Target, the regulatory protein MerR from Thermodesulfobium: MPETSGFYAISIVSKMLSIHPQTIRRYEELGLICPKKLAGKTRVFSDEDIEILKKIQEFTKDLGINIAGVEVILRLSKRVEELESEVSRLNNLLKSISQEKEGENNESR

Starting nanobody (VHH): EVQLVESGGGVVQPGGSLRLSCVASRIISSLNIMAWYRQTPGNQRDWLATIIFRRIEVYADSVKGRFTVSRDNAKNTVYLQMNSLRPEDTALYYCRDMLNDYWGQGTLVTVSS

A model of the two together, with the target as the first chain:
């Protein structure tokens, strides 16, 4: 077994997940995974990359959509999460400003 | 940390109905891609239904027309309405946040006369 646990060559990933190497490269091209290049040449895949690939497989299997659709759904879902967090942050800020205004309104003229 | 809690399981006669609920500890987007699975002893979990962004419903052939997945916009809750239940629907039912890979503890549904 390799001593570099947590990094996998494309051939190993392909065998582990039953995904053709060309399909894995397609996923990289779409920005769904970001493998590192060892010594600037060989793609190596992390455990995080493996988990993303597994999720892509589940989405295509369980949702019956192609890879372009998976990419869109994943990107939109993350954007919705970001926007919902920003709305929550802005609502809290508005509460703080409203409380600050109430304190200032108590000042004599 | 997100926790999913299923409820609504129980014993029901064939042809009956149950509604399962799945409540998440967080409201945020972790509910954007929610799915229901079931498991019988000694078997893998079987996918049943997925709801995406509250609107897109996808079903396994085995439950299409009998089960309906839905989400309440005002609540942090996903539902599985199960109609025309059969003995083979007896299983432990799980909800899952497919995007973040969180699972509930499961709720047992038993269909027997």
């Amino acid at each position: 077994m390799p001593e570099t646990s947590g990094f996998y060559a494309i051939s190993i990933v392909s065998k582990m997940l039953s995904i053709h190497p060309q399909t894995i490269r397609r996923y990289e091209e779409l920005g769904l995974i970001c493998p590192k290049k060892l010594a600037g040449k060989t793609r190596v895949f992390s455990d995080e990359d493996i988990e993303i690939l597994k999720k892509i497989q589940e989405f295509t299997k369980d949702l019956g959509i192609n890879i372009a659709g998976v990419e869109v759904i994943l990107r939109l879902s993350k954007r919705v999460e970001e926007l919902e967090s920003e709305v929550s942050r802005l609502n809290n800020l508005l509460k703080s400003i409203s409380q600050e205004k109430e304190g200032e309104n108590n000042e004599s003229r | 940390e997100v926790q999913l809690v299923e409820s609504g399981g129980g014993v029901v006669q064939p042809g009956g109905s149950l509604r399962l609920s799945c409540v998440a500890s967080r409201i945020i987007s972790s509910l954007n891609i929610m799915a229901w699975y079931r498991q019988t002893p000694g078997n893998q979990r079987d996918w049943l239904a997925t709801i995406i962004f509250r609107r897109i419903e996808v079903y396994a052939d085995s439950v299409k027309g009998r089960f309906t997945v839905s989400r309440d916009n005002a609540k942090n809750t996903v539902y599985l309405q199960m109609n025309s239940l059969r003995p083979e629907d007896t299983a432990l039912y799980y909800c899952r946040d497919m995007l973040n890979d969180y699972w509930g503890q499961g709720t047992l549904v038993t269909v027997s006369s």

The site is mostly helical, with the target's hydrophobic Phe59, Leu63, Ile73 and Leu76 lying among charged residues such as Lys55, Glu58, Asp62 and Glu81. Residues are numbered sequentially along each chain, not by an antibody scheme. All structures and shifts in binding described here are computed, and none has been measured.

## Variant 1

T50I changes the binder's CDR2 Thr50, which rests against target Leu63. The variant ranks worse than the start and has no reliable pose. Isoleucine might seem a natural partner for leucine, but its extra bulk or missing hydroxyl may suit this spot poorly.

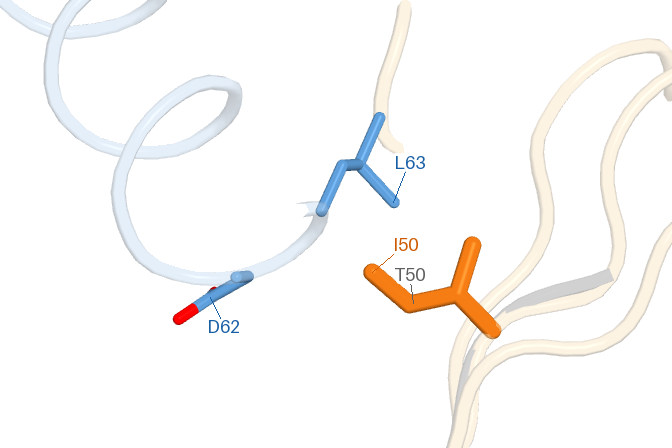
T50I, laid onto the earlier pose near target Asp62 and Leu63, with the old side chain gray, the new one orange and target residues blue. Each close-up shows one of several predicted models, with close polar atoms joined by dashes; the text follows the consensus of the predictions, so the two can differ.

## Variant 2

In CDR3, Leu99 touches target Ser77 and hydrogen-bonds through its backbone to Lys55. With L99F, predicted affinity is about the same. The ring keeps both contacts and adds target Leu74, Lys78 and Glu81, but the wider reach brings no evident benefit, and leucine stays.

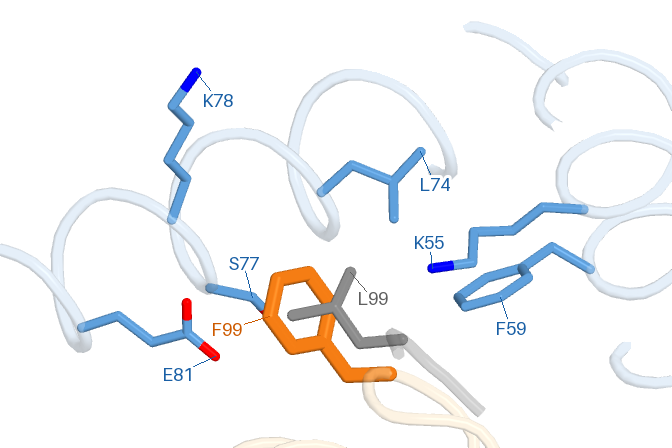
L99F with target Lys55, Phe59, Leu74, Ser77, Lys78 and Glu81.

## Variant 3

I33V shortens a CDR1 residue that packs against target Phe59 and Ile73. The change is predicted to boost binding and gives the best design so far. Val33 keeps only Phe59, while binder Phe53 reaches Ile73, Leu99 reaches Phe59, and the Ser30 backbone bonds to Glu84. Binder Tyr37 loses its hydrogen bond to Asp62. The smaller side chain may let neighboring loops settle closer to the target.

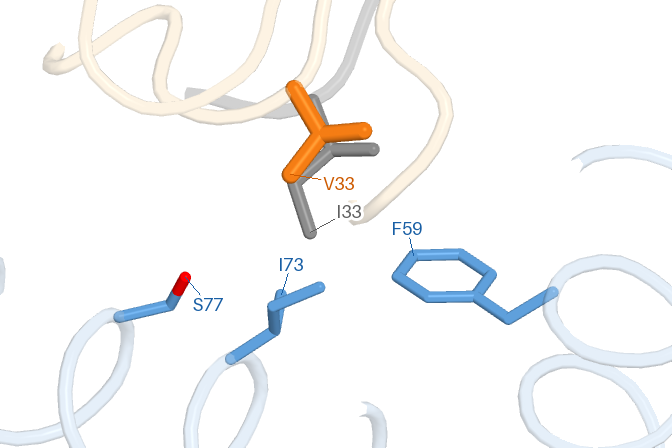
I33V with target Phe59, Ile73 and Ser77.

## Variant 4

T50I is now made alongside Val33, with Thr50 still against target Leu63. This variant is less likely to bind, by the model, than the best design so far. Ile50 does contact Leu63, but binder Val58 no longer does, and the bond from Ser30 to target Glu84 disappears. The larger residue may nudge its neighbors out of place.

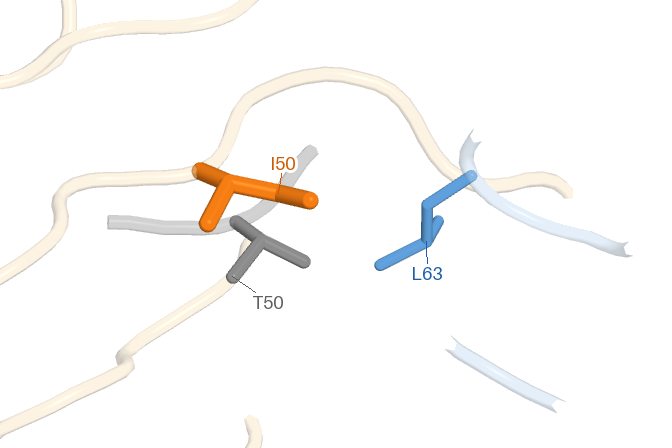
T50I beside target Leu63.

## Variant 5

N32D/L99S alters Asn32 in CDR1, which grazes target Ser77 and Val80, and Leu99, which contacts Phe59 and bonds through its backbone to Lys55. Predicted affinity falls sharply, and no dependable pose emerges. Either a new negative charge near target Glu81 or the loss of hydrophobic bulk at position 99 could be responsible.

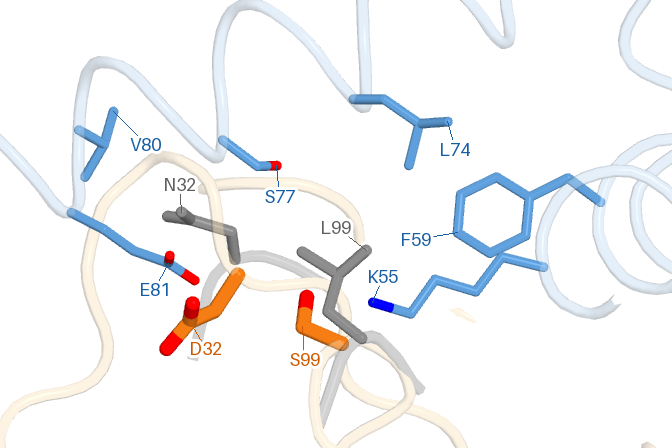
N32D/L99S, laid onto the earlier pose near target Lys55, Phe59, Ser77, Val80 and Glu81.

## Variant 6

T50G/F53W changes two CDR2 residues: Thr50, against target Leu63, and Phe53, against Ile73, Leu76 and Ser77. The pair ranks worse. Gly50 hardly reaches Leu63, whereas Trp53 keeps Ile73 and Leu76, adds Val72 and hydrogen-bonds to Ser77. Lost packing at position 50 may outweigh these additions, though the two changes cannot be separated.

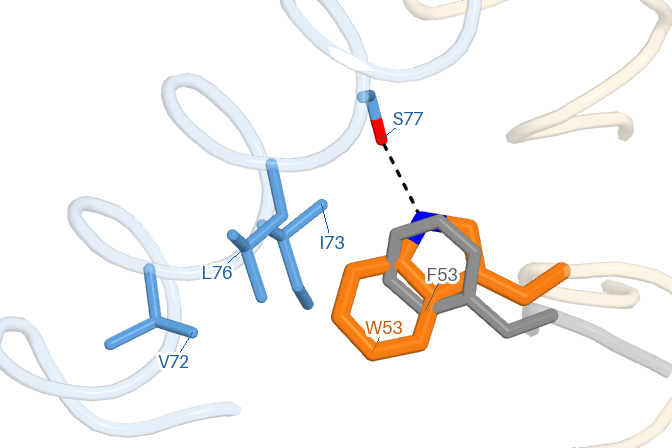
F53W with target Val72, Ile73, Leu76 and Ser77.

## Variant 7

F53L/L99Y replaces the ring lying on target Ile73, Leu76 and Ser77, along with the leucine contacting Phe59 and Lys55. Together they are predicted to diminish binding. Leu53 retains only Leu76. Tyr99 keeps the Lys55 bond but leaves Phe59 for Leu74, Ser77, Lys78 and Glu81, also bonding to the Lys78 backbone. Thinner hydrophobic packing at either position could be the cost.

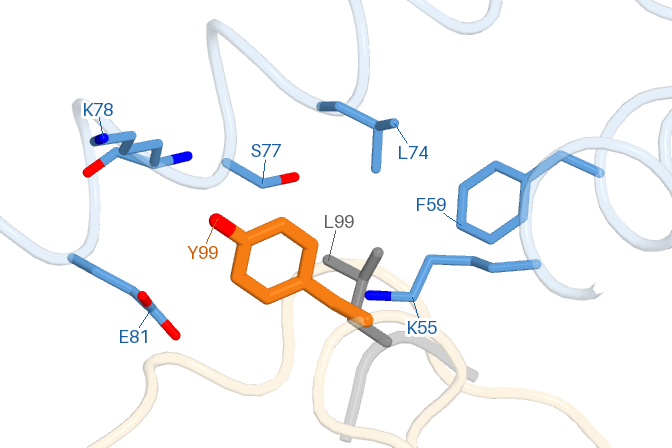
L99Y with target Lys55, Phe59, Leu74, Ser77, Lys78 and Glu81.

## Variant 8

M98R puts a charge in place of CDR3 Met98, which packs against target Phe59. By the model, the variant is far less likely to bind, and its placement is uncertain. Although target Glu58 and Asp62 are nearby, burying arginine against a hydrophobic patch probably costs more than they could repay.

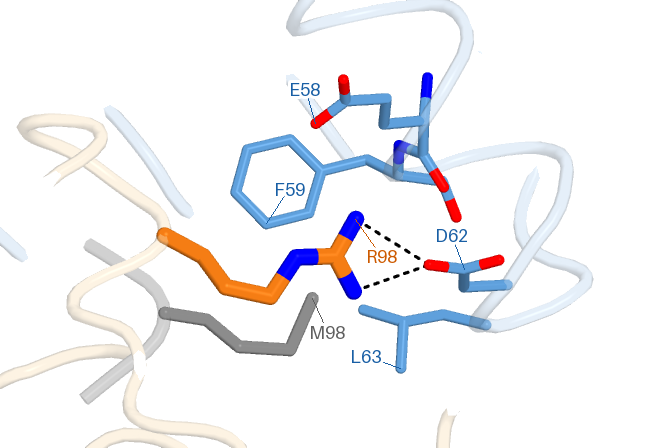
M98R with target Glu58, Phe59, Asp62 and Leu63.

## Variant 9

S29K/N100K places lysines at Ser29 in CDR1 and Asn100 in CDR3, which only brush target Glu84 and Glu81, respectively. Predicted affinity rises, and this becomes the best design so far. Lys100 forms a salt bridge with Glu81, while Lys29 merely skims Glu84 and Ser88, and binder Ser30 loses its Glu84 bond. Positive charge plausibly complements this acidic stretch, but neither change is tested alone.

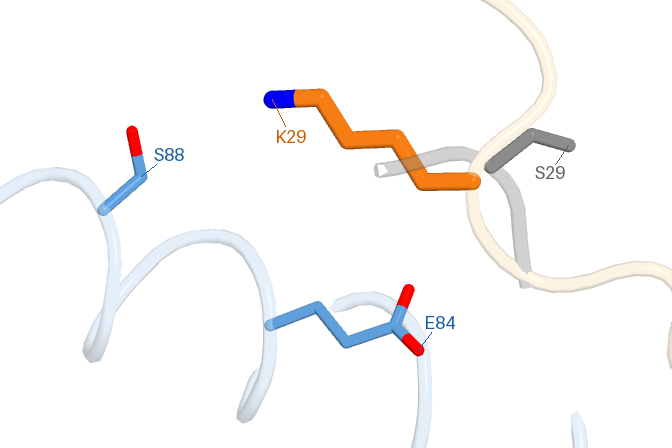
S29K near target Glu84 and Ser88.

## Variant 10

K29Q/K100Y exchanges both lysines, one loosely near target Glu84 and Ser88, the other paired with Glu81. The result ranks worse. Gln29 has no persistent contact, and Tyr100 offers Glu81 a hydrogen bond in place of the salt bridge. This supports the inference that charge matters here, without showing which lysine matters more.

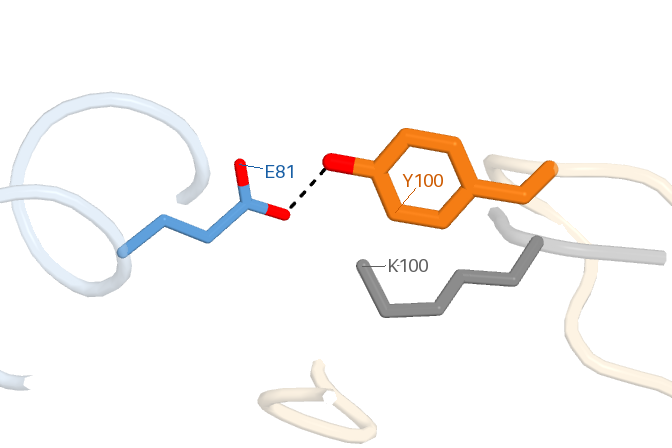
K100Y beside target Glu81.

## Variant 11

L99Y alone replaces the leucine that packs on target Phe59. Predicted affinity falls. Tyr99 gives up Phe59, touches Leu74 and Ser77, and hydrogen-bonds with Lys55, Glu81 and the Lys78 backbone. Phenylalanine was tolerated in the starting design, so the hydroxyl may be the problem, perhaps because its bonds only replace ones made with water.

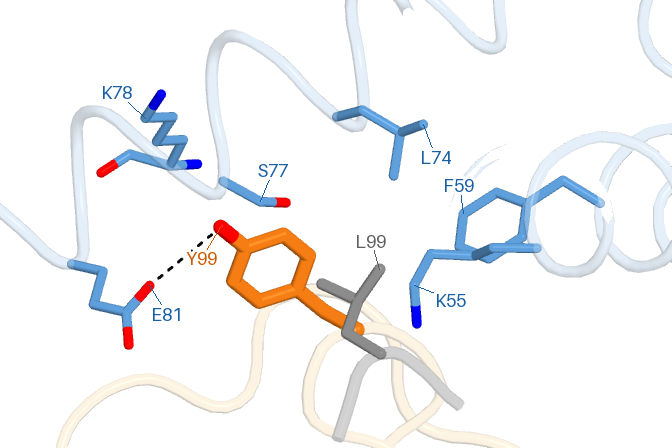
L99Y among target Lys55, Phe59, Leu74, Ser77, Lys78 and Glu81.

## Variant 12

Asp101 in CDR3 forms a salt bridge with target Lys55 but also lies near the like-charged Glu58. D101S is predicted to diminish binding. Ser101 scarcely touches Lys55, and binder Met98 loses its backbone bond to Lys55 and its contact with Leu63. Although binder Tyr37 and Leu99 regain hydrogen bonds, the salt bridge seems worth more than the repulsion it brings.

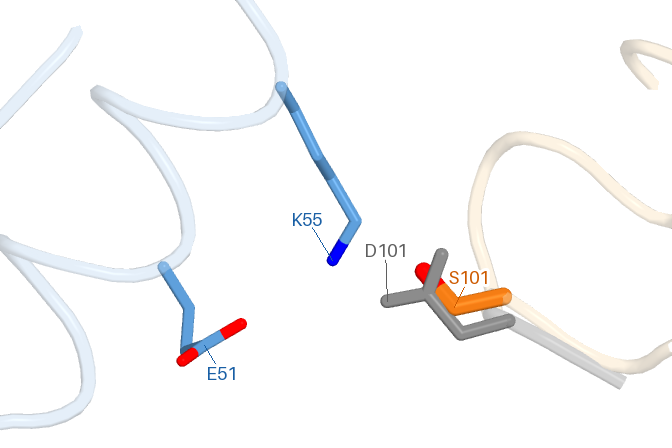
D101S near target Glu51 and Lys55.

## Variant 13

S30P changes a CDR1 serine in light contact with target Val80, Glu81 and Glu84. The ranking is essentially unchanged, so serine is kept. Pro30 packs against all three, and binder Asn32 and Leu99 gain hydrogen bonds to the target. These contacts do not explain the flat result.

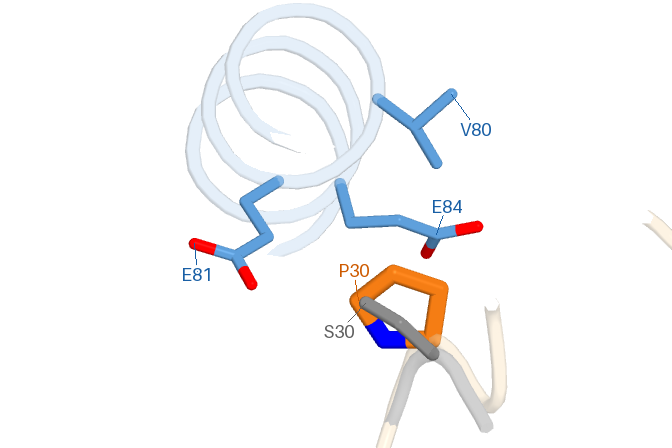
S30P with target Val80, Glu81 and Glu84.

## Variant 14

I52K swaps a CDR2 isoleucine, packed against target Ile73, for lysine. The variant ranks far worse and cannot be placed with confidence. Target Leu63, Ile65 and Ile73 make hydrophobic surroundings, where a charge would probably lose its water without finding a partner.

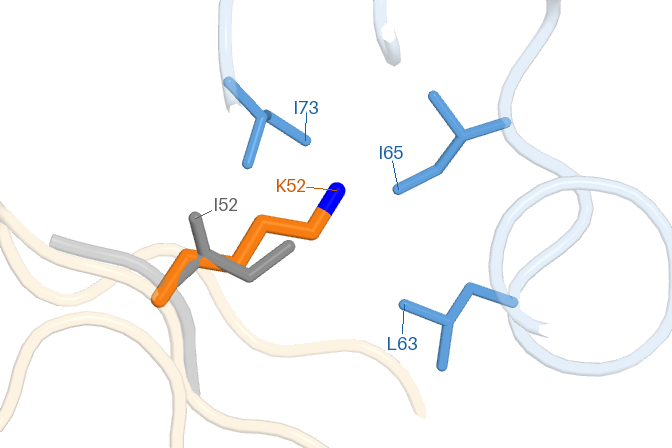
I52K, laid onto the earlier pose near target Leu63, Ile65 and Ile73.

## Variant 15

R54G/M98F combines changes at Arg54 in CDR2, which has no lasting target contact, and Met98, which packs on target Glu58, Phe59 and Leu63 and bonds through its backbone to Lys55. The model finds this variant more likely to bind, making it the best design so far. Phe98 keeps those contacts and also packs on Lys55. Binder Asn32 gains a bond to the Ser77 backbone, while Val33 leaves Phe59. The ring plausibly fills the patch better, though Gly54, still out of contact, could help by reshaping CDR2.

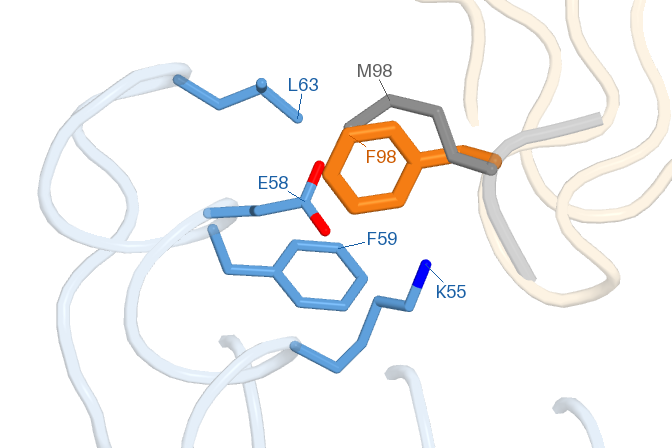
M98F with target Lys55, Glu58, Phe59 and Leu63.

## Variant 16

F98G removes the side chain lying across target Lys55, Glu58, Phe59 and Leu63. Predicted affinity falls steeply, with no trustworthy pose. Glycine probably leaves a cavity and loosens CDR3. Together with the arginine result, this suggests that position 98 needs hydrophobic bulk.

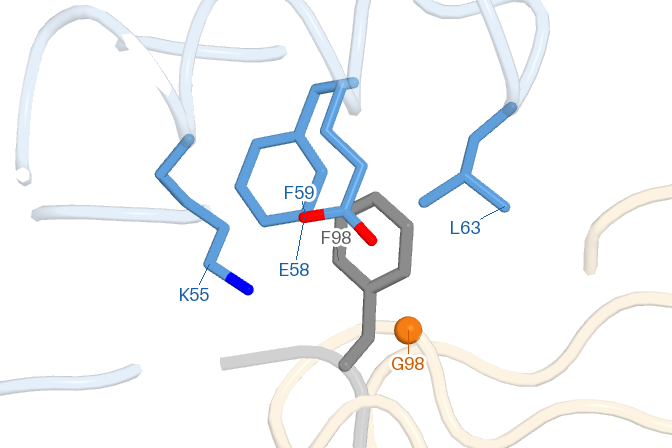
F98G with target Lys55, Glu58, Phe59 and Leu63.

## Variant 17

L99Y/D101E changes the leucine against target Phe59 and the aspartate paired with Lys55, close to Glu58. Binding is predicted to diminish greatly, and the pose is unresolved. Tyrosine was already unfavorable alone, and the longer glutamate may add a poor fit between those target charges, although its share is unknown.

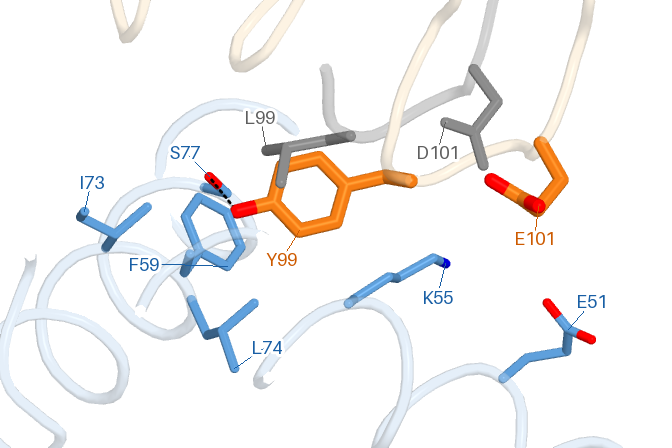
L99Y/D101E with target Glu51, Lys55, Phe59, Ile73, Leu74 and Ser77.

## The resulting design

The best design overall is variant 15: EVQLVESGGGVVQPGGSLRLSCVASRIIKSLNVMAWYRQTPGNQRDWLATIIFGRIEVYADSVKGRFTVSRDNAKNTVYLQMNSLRPEDTALYYCRDFLKDYWGQGTLVTVSS

It carries S29K/I33V/R54G/M98F/N100K and ranks far better than the start. Its predicted interface is of moderate confidence.

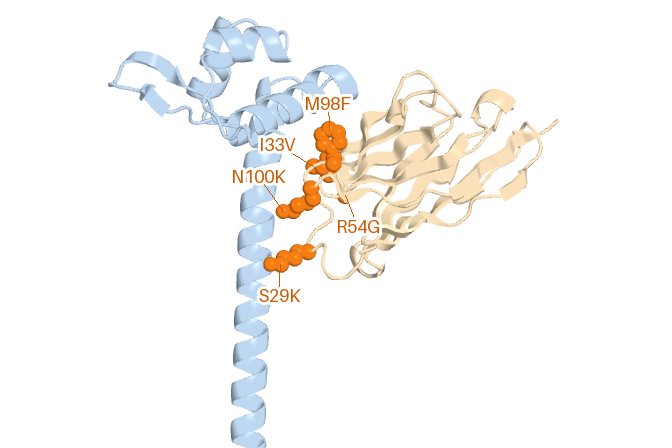
The whole final complex, with the target pale blue, the binder pale orange and side chains that differ from the start as orange spheres.

## What the target wants

The predictions favor a hydrophobic core flanked by complementary charges. On the binder, position 98 calls for a large nonpolar side chain, such as phenylalanine, over target Phe59 and Leu63, with Leu99 also on Phe59. Ile52 and Phe53 cover the target's Ile73 and Leu76 patch, while Trp47 and Thr50 meet Leu63. Modest size is preferred at positions 33 and 50, where valine and threonine, respectively, outrank isoleucine.

Around this core, the model favors binder Asp101 opposite target Lys55, and positive charge toward the acidic Glu81 and Glu84 stretch, where Lys100 makes the salt bridge. Binder Arg96 pairs with target Glu58, though it is never varied.

The predictions argue against positive charge at binder positions 52 and 98, glycine at 98, tyrosine at 99 and loss of the charge at 101. Extra contacts alone are a poor guide, since Phe99, Tyr99 and Pro30 each touch more of the target without raising predicted affinity.